Researcher: The target, a polymerase nucleotidyl transferase domain-containing protein from Verrucomicrobiota, or possibly one domain of it, is: MKVAPSELQIVLAILRETIPGEEVLAFGSRVFGNAKMTSDLDIVFKSPIDKTQQLKAAFDDSDLPFRVDVLYWEKIPESFHKNILKHCEVLQAKS

The starting nanobody is: DVQLVESGGGLVQPGGSLRLSCAASESTFSRNPMAWYRQGPGEQRELVAVIMSRGTALYADSVKGRFTISRDNAKNMVYLLMSNLRPEDTAVYYCNRLGYEPWGQGTQVTVSS

Backbone model:
Amino acid sequence: MKVAPSELQIVLAILRETIPGEEVLAFGSRVFGNAKMTSDLDIVFKSPIDKTQQLKAAFDDSDLPFRVDVLYWEKIPESFHKNILKHCEVLQAKS
Amino acid sequence: DVQLVESGGGLVQPGGSLRLSCAASESTFSRNPMAWYRQGPGEQRELVAVIMSRGTALYADSVKGRFTISRDNAKNMVYLLMSNLRPEDTAVYYCNRLGYEPWGQGTQVTVSS
Repeated sequence: MKVAPSELQIVLAILRETIPGEEVLAFGSRVFGNAKMTSDLDIVFKSPIDKTQQLKAAFDDSDLPFRVDVLYWEKIPESFHKNILKHCEVLQAKS
Repeated sequence: DVQLVESGGGLVQPGGSLRLSCAASESTFSRNPMAWYRQGPGEQRELVAVIMSRGTALYADSVKGRFTISRDNAKNMVYLLMSNLRPEDTAVYYCNRLGYEPWGQGTQVTVSS
């Protein structure tokens, strides 16, 4: 994944604080493609509760030099799950 | 105060092309993933394509390679370029913030030989 180690630690800390124990995956250009320094980090989260706005706010308040674009898995029909899973990396495992 | 206005639909022959447009309010569009859905006669609304806020695109298998979703963030516009159209693409097409309320009126696409 095309994210600096210090940036990744910030991402993981925000996920642990904001949506603890829920699965979060990275996808998009930073996982598979031609990411630039200014490219968004695309993430998708699984949760019984829609935490989209809380996640966006937490990332927007951070020191990250890029934006994090957030997708709620339960809003995506099962037919699209393969498209996301084709090239993804686990940021946080379900616990 | 969310508004979605779809346009660009029409009657085309199989193999033809159309470009759909969607004007969205700033609050709907800004820094949100956007999507195109379609609903054929007697069918449930189906997700066709998704575009993330900076351009990562995902497509339904049925349209991959024929449809291209794009966005113009300066104008709060989403587009769907449809090529090599087939009769089964006949539907009302909706642009939306990935399944959240509200929905627009949609734009009718009819592919008929």

What is the site like?

Modeller: The target offers acidic Asp40, Asp42, Asp50, Asp60 and Asp69, basic Lys56, Arg67 and Lys75, and hydrophobic Phe27, Leu71 and Phe80. Numbering is sequential along each chain, without an antibody scheme, and all mutations are in the binder. Every structure and outcome here is computed rather than measured.

Researcher: Would serine 30 to histidine leave binding unaffected?

Modeller: Yes, predicted binding is essentially unchanged. This CDR1 serine has no steady contact. Histidine hydrogen-bonds to the target's Arg67 without evident benefit, so the starting design remains the running best.

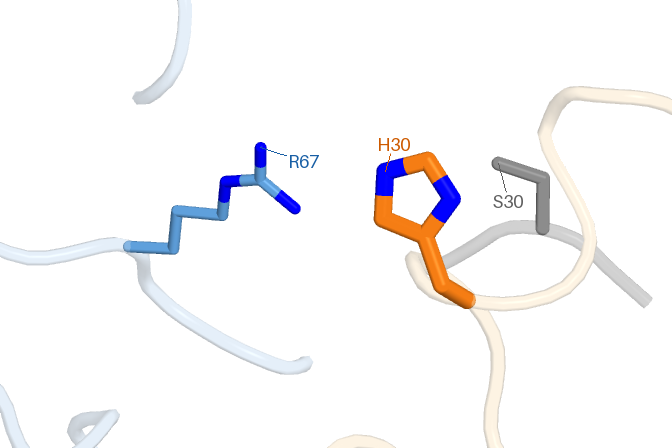
Serine 30 to histidine near target Arg67, with the old side chain gray, the new one orange and target residues blue. In every panel, a dashed line is a polar contact in that particular model; a bond that most other predictions lack is treated as absent in the text.

Researcher: Is binding preserved, improved or reduced by methionine 52 to isoleucine with serine 53 to tyrosine?

Modeller: Greatly reduced in the prediction, with no reliable pose. In CDR2, Met52 lies against the target's Phe27, Asp42, Asp69 and Leu71, while Ser53 hydrogen-bonds to Asp40 and Asp69. Branching at 52 or bulk at 53 may spoil that fit.

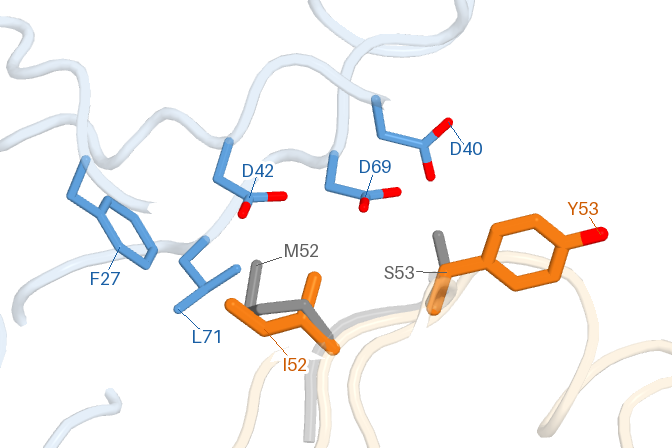
Methionine 52 to isoleucine and serine 53 to tyrosine, with target Phe27, Asp40, Asp42, Asp69 and Leu71.

Researcher: Do tyrosine 59 to asparagine and arginine 97 to serine favour complex formation?

Modeller: They strongly disfavour it in the model, leaving the pose uncertain. Tyr59 in CDR2 bonds through its backbone to the target's Asn83, and Arg97 in CDR3 only grazes Gln53. Those contacts don't explain such a loss.

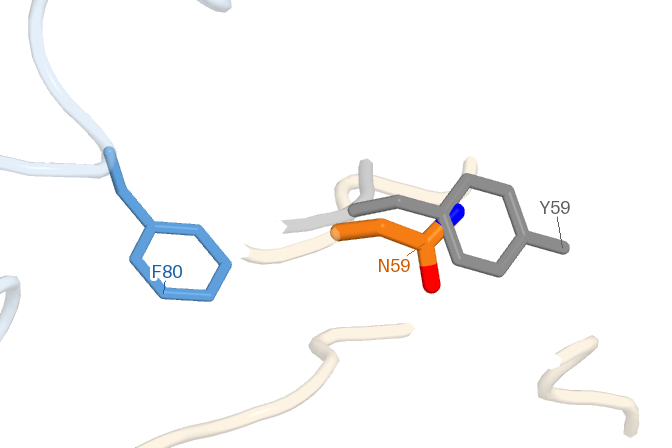
Tyrosine 59 to asparagine, with target Phe80.

Researcher: Does arginine 31 to aspartate give stronger binding than the running best?

Modeller: Yes, stronger binding is predicted, and this becomes the running best. Arg31 forms a salt bridge with the target's Asp60 but sits against the like-charged Arg67. Aspartate pairs with Arg67 instead and keeps the backbone bond to Lys56. Relieving repulsion probably helps, although the binder's Asn32 loses its bond to Lys56.

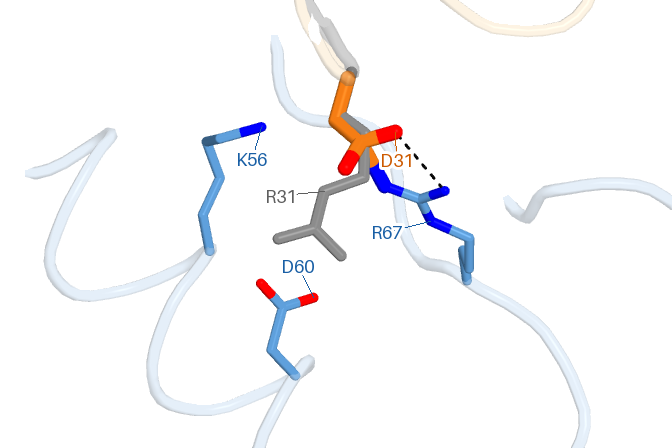
Arginine 31 to aspartate, with target Lys56, Asp60 and Arg67.

Researcher: Is it true that proline 33 to tryptophan with tyrosine 59 to leucine would leave binding unaffected?

Modeller: No, predicted binding drops sharply, and no dependable pose emerges. Pro33 in CDR1 rests on the target's Asp69 and Leu71, where tryptophan may not fit, but replacing Tyr59 could also be responsible.

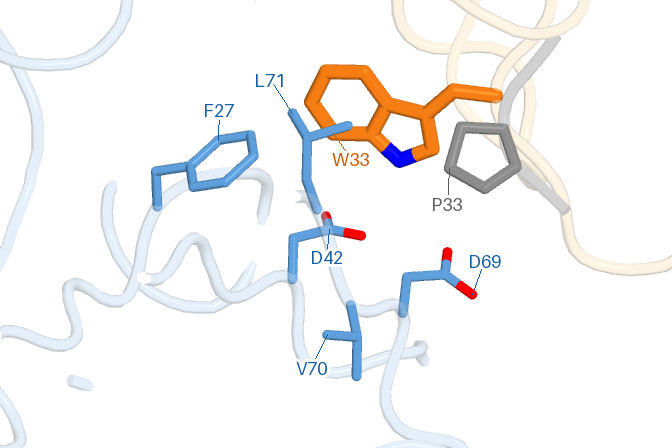
Proline 33 to tryptophan, with target Phe27, Asp42, Asp69, Val70 and Leu71.

Researcher: Do serine 53 to lysine and tyrosine 59 to asparagine preserve, improve or reduce binding?

Modeller: They reduce predicted binding severely, and the binder cannot be placed with confidence. Lysine might seem suited to the target's Asp40 and Asp69, but may be too long to replace serine's close hydrogen bonds. Its effect cannot be separated from that at 59.

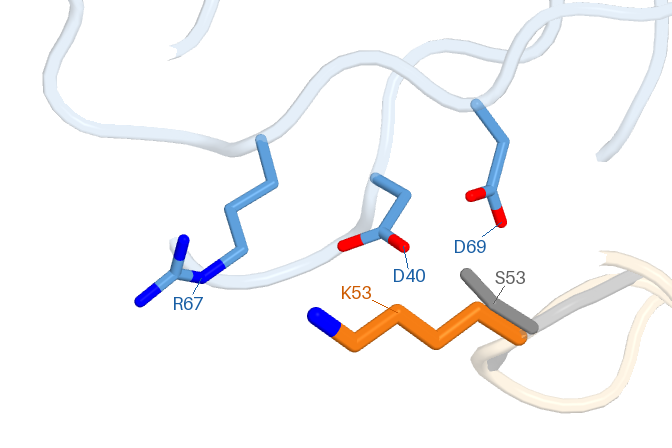
Serine 53 to lysine, with target Asp40, Arg67 and Asp69.

Researcher: Is the complex favoured or disfavoured by arginine 54 to tyrosine with glutamate 101 to glycine?

Modeller: Favoured, by prediction, and both carry forward. Arg54 in CDR2 is another positive charge near the target's Arg67. Tyrosine keeps the contact with Asp40 and both leans on and hydrogen-bonds to Arg67, though the binder's Ser53 loses its Asp40 bond. Neither residue at 101 makes steady contact, so tyrosine is the likelier cause, but it isn't tested alone.

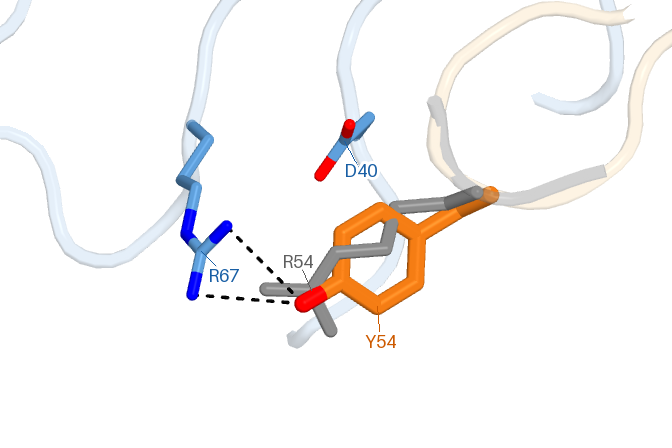
Arginine 54 to tyrosine, with target Asp40 and Arg67.

Researcher: Does proline 33 to arginine with glycine 99 to tryptophan strengthen binding?

Modeller: No, modelled binding weakens greatly, with no trustworthy pose. Pro33 sits against the target's Asp69, and Gly99 in CDR3 brushes Lys75. Either large replacement could crowd the interface.

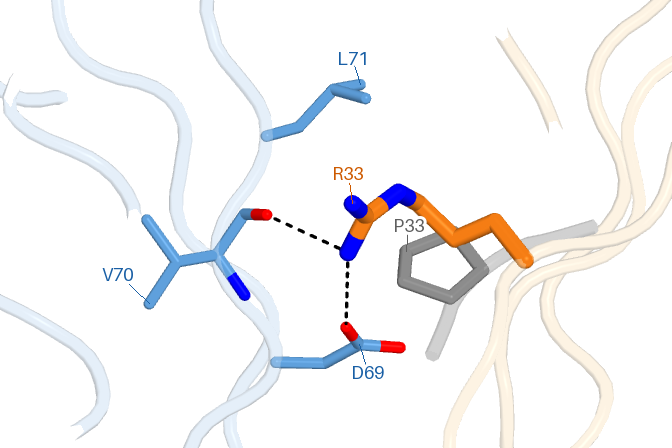
Proline 33 to arginine, with target Asp69, Val70 and Leu71.

Researcher: Would asparagine 32 to histidine with proline 33 to asparagine leave binding unaffected?

Modeller: No, expected binding falls steeply, and the pose is unresolved. Asn32 only skims the target's Lys56, while Pro33 contacts Asp69. Changing both neighbours may reshape CDR1, but neither can be blamed individually.

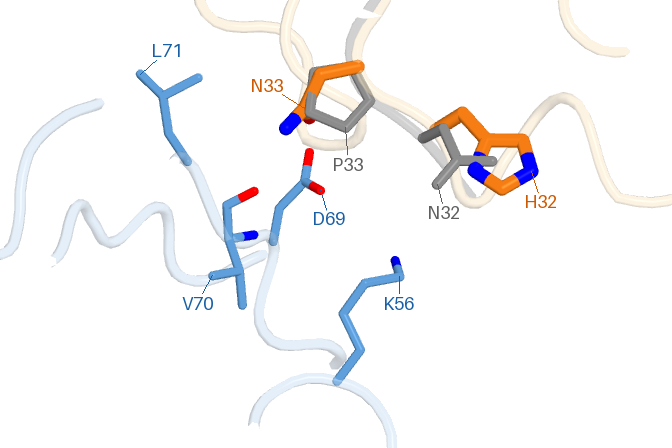
Asparagine 32 to histidine and proline 33 to asparagine, laid onto the earlier design's pose, with target Lys56, Asp69, Val70 and Leu71.

Researcher: Is binding preserved, improved or reduced after aspartate 31 to asparagine and serine 53 to alanine?

Modeller: Preserved in the prediction, so the running best stands. The salt bridge to the target's Arg67 and the side-chain bond to Asp69 disappear, but both positions keep their backbone bonds. New bonds from the binder's Asn32 to Lys56 and Tyr54 to Asp69 may compensate. Avoiding positive charge at 31 may matter more than supplying negative charge.

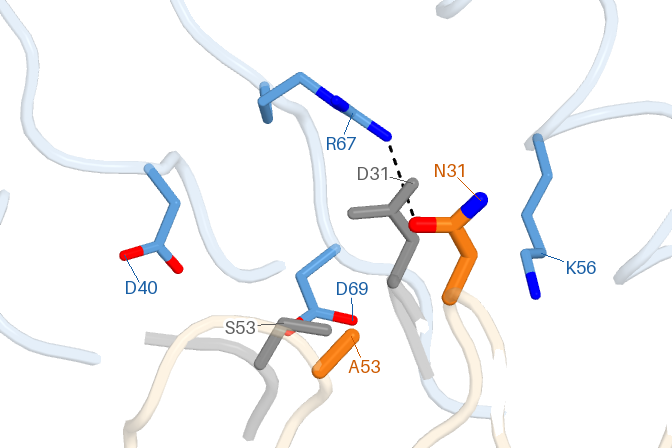
Aspartate 31 to asparagine and serine 53 to alanine, with target Asp40, Lys56, Arg67 and Asp69.

Researcher: Do leucine 98 to valine and glycine 99 to serine favour the complex?

Modeller: They disfavour it, the model predicts. Valine settles against the target's Leu71, which leucine only grazes, and serine lightly touches Asp50 and Lys75. However, the binder's Tyr100 loses its hydrogen bond and packing with Asp50, which may be the cost.

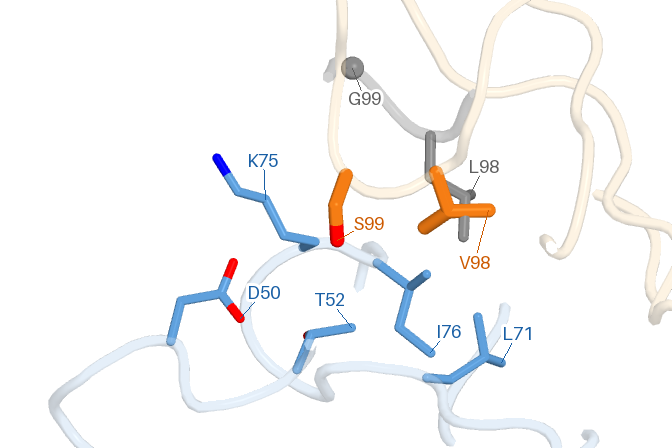
Leucine 98 to valine and glycine 99 to serine, with target Asp50, Thr52, Leu71, Lys75 and Ile76.

Researcher: Does threonine 56 to arginine with tyrosine 59 to aspartate bring stronger binding?

Modeller: No, predicted binding is far weaker, without a credible pose. Thr56 in CDR2 fits against the target's Phe27 and Gly28 and hydrogen-bonds to Asp42. Arginine may be too large there, though Tyr59 is also replaced.

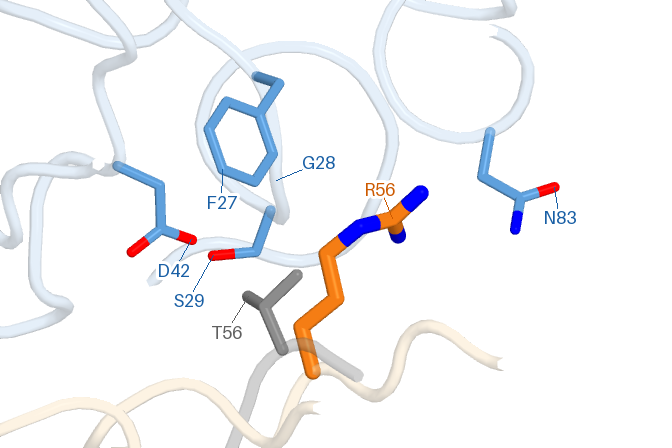
Threonine 56 to arginine, with target Phe27, Gly28, Ser29, Asp42 and Asn83.

Researcher: Is it true that asparagine 32 to serine with leucine 58 to tyrosine would leave binding unaffected?

Modeller: No, computed binding drops heavily, and the placement is uncertain. Leu58 in CDR2 nestles against the target's Phe80 and Ile84, a hydrophobic patch that may not accept a larger, more polar ring. Asn32 makes little contact but could support its loop.

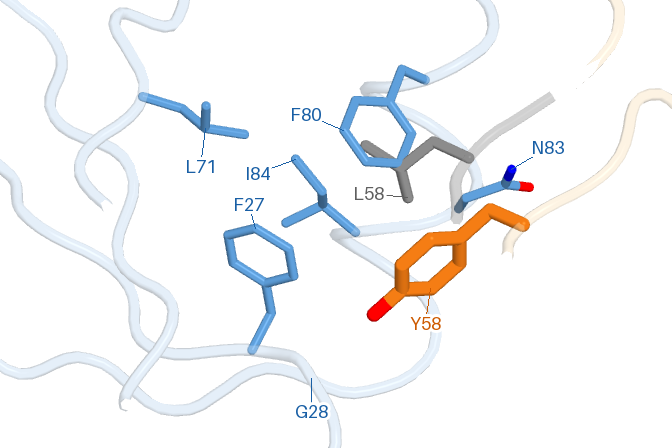
Leucine 58 to tyrosine, with target Phe27, Gly28, Leu71, Phe80, Asn83 and Ile84.

Researcher: Do serine 53 to threonine and glycine 99 to serine preserve, improve or reduce binding?

Modeller: They greatly reduce predicted binding. Threonine keeps serine's bonds to the target's Asp69, and position 99 still brushes Lys75. Despite some added CDR2 contacts, the binder loses Asp31's bridge to Arg67, Met52's contact with Asp42 and Tyr100's bond to Asp50. That last bond vanishes in both Ser99 mutants, suggesting glycine helps position Tyr100.

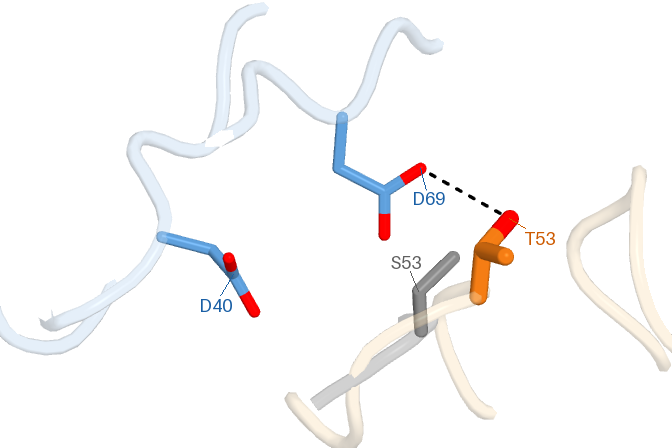
Serine 53 to threonine, with target Asp40 and Asp69.

Researcher: Is complex formation favoured or disfavoured by tyrosine 59 to glycine with tyrosine 100 to phenylalanine?

Modeller: Strongly disfavoured in the model. Tyr100 hydrogen-bonds to the target's Asp50 and Thr52 and lies against Asp50 and Lys75. Phenylalanine, lacking the hydroxyl, only rests on Thr52. Gly59 keeps the backbone bond to Asn83, but the binder's Lys64 loses its own bond there, so either mutation could contribute.

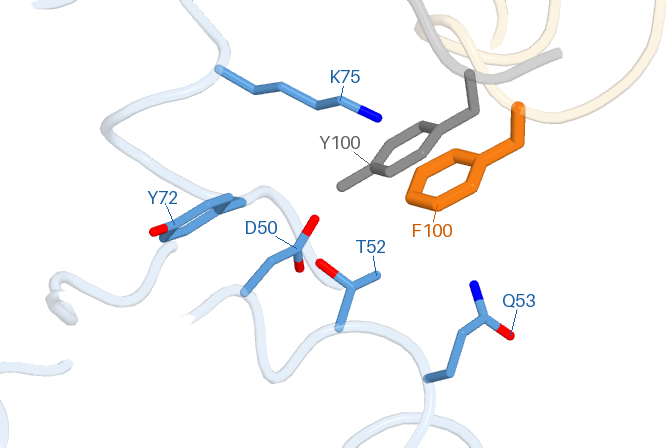
Tyrosine 100 to phenylalanine, with target Asp50, Thr52, Gln53, Tyr72 and Lys75.

Researcher: Does proline 33 to asparagine with serine 53 to threonine give stronger binding than the running best?

Modeller: Yes, predicted binding strengthens, and both are kept. Asn33 trades proline's contact with the target's Asp69 for a hydrogen bond to the Val70 backbone. Thr53 keeps its backbone bond to Asp69 while its side chain bonds to Lys56. The binder's Met52 and Tyr54 gain contacts with Val70 and Val68 respectively, although the Asp31 and Tyr54 bonds to Arg67 go. Each mutation fares badly with a different partner, so context evidently matters.

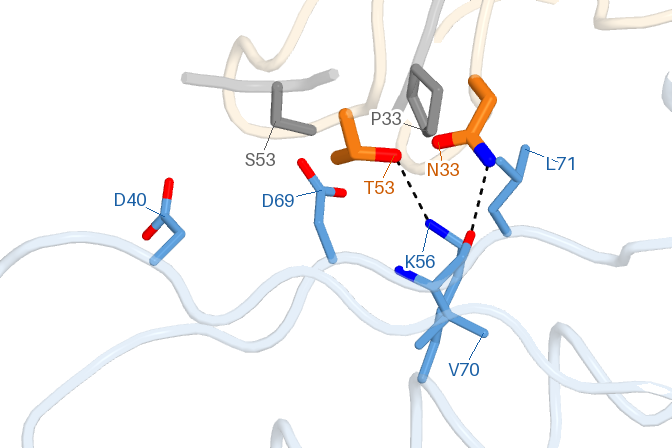
Proline 33 to asparagine and serine 53 to threonine, with target Asp40, Lys56, Asp69, Val70 and Leu71.

Researcher: Which design is best overall?

Modeller: That last mutant, carrying Asp31, Asn33, Thr53, Tyr54 and Gly101. It has a confident modelled interface and is predicted to bind far better than the start: DVQLVESGGGLVQPGGSLRLSCAASESTFSDNNMAWYRQGPGEQRELVAVIMTYGTALYADSVKGRFTISRDNAKNMVYLLMSNLRPEDTAVYYCNRLGYGPWGQGTQVTVSS

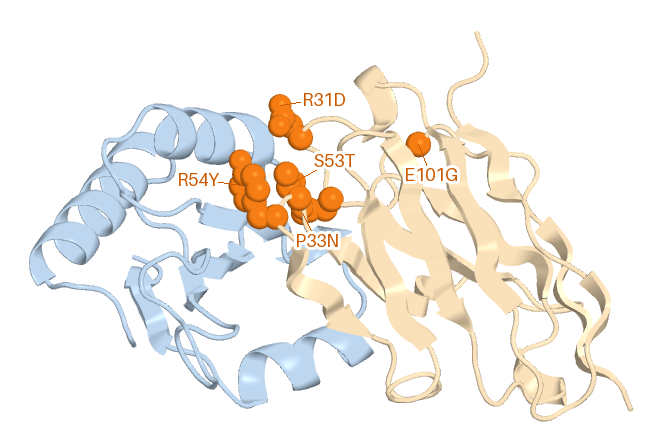
The final complex, with the target pale blue, the binder pale orange and side chains differing from the start as orange spheres.

Researcher: What does this target want from a binder?

Modeller: Near the target's Arg67, the predictions favour an acidic or neutral residue at binder position 31 and tyrosine at 54, rather than arginines. Along the target's Val68 to Leu71 strand, they favour Asn33 paired with Thr53, flexible Met52, and backbone bonds from 53 and 54 to Asp69. The binder's small, polar Thr56 serves Asp42, its hydrophobic Leu47, Leu58 and Ala60 cover Phe80, and Tyr100 offers Asp50 a hydroxyl.

They argue against bulky residues at binder positions 33, 53 and 56, and against replacing Asn32, Leu58, Tyr59, Gly99 or Tyr100. Those warnings all come from paired mutations, so each position's share remains uncertain.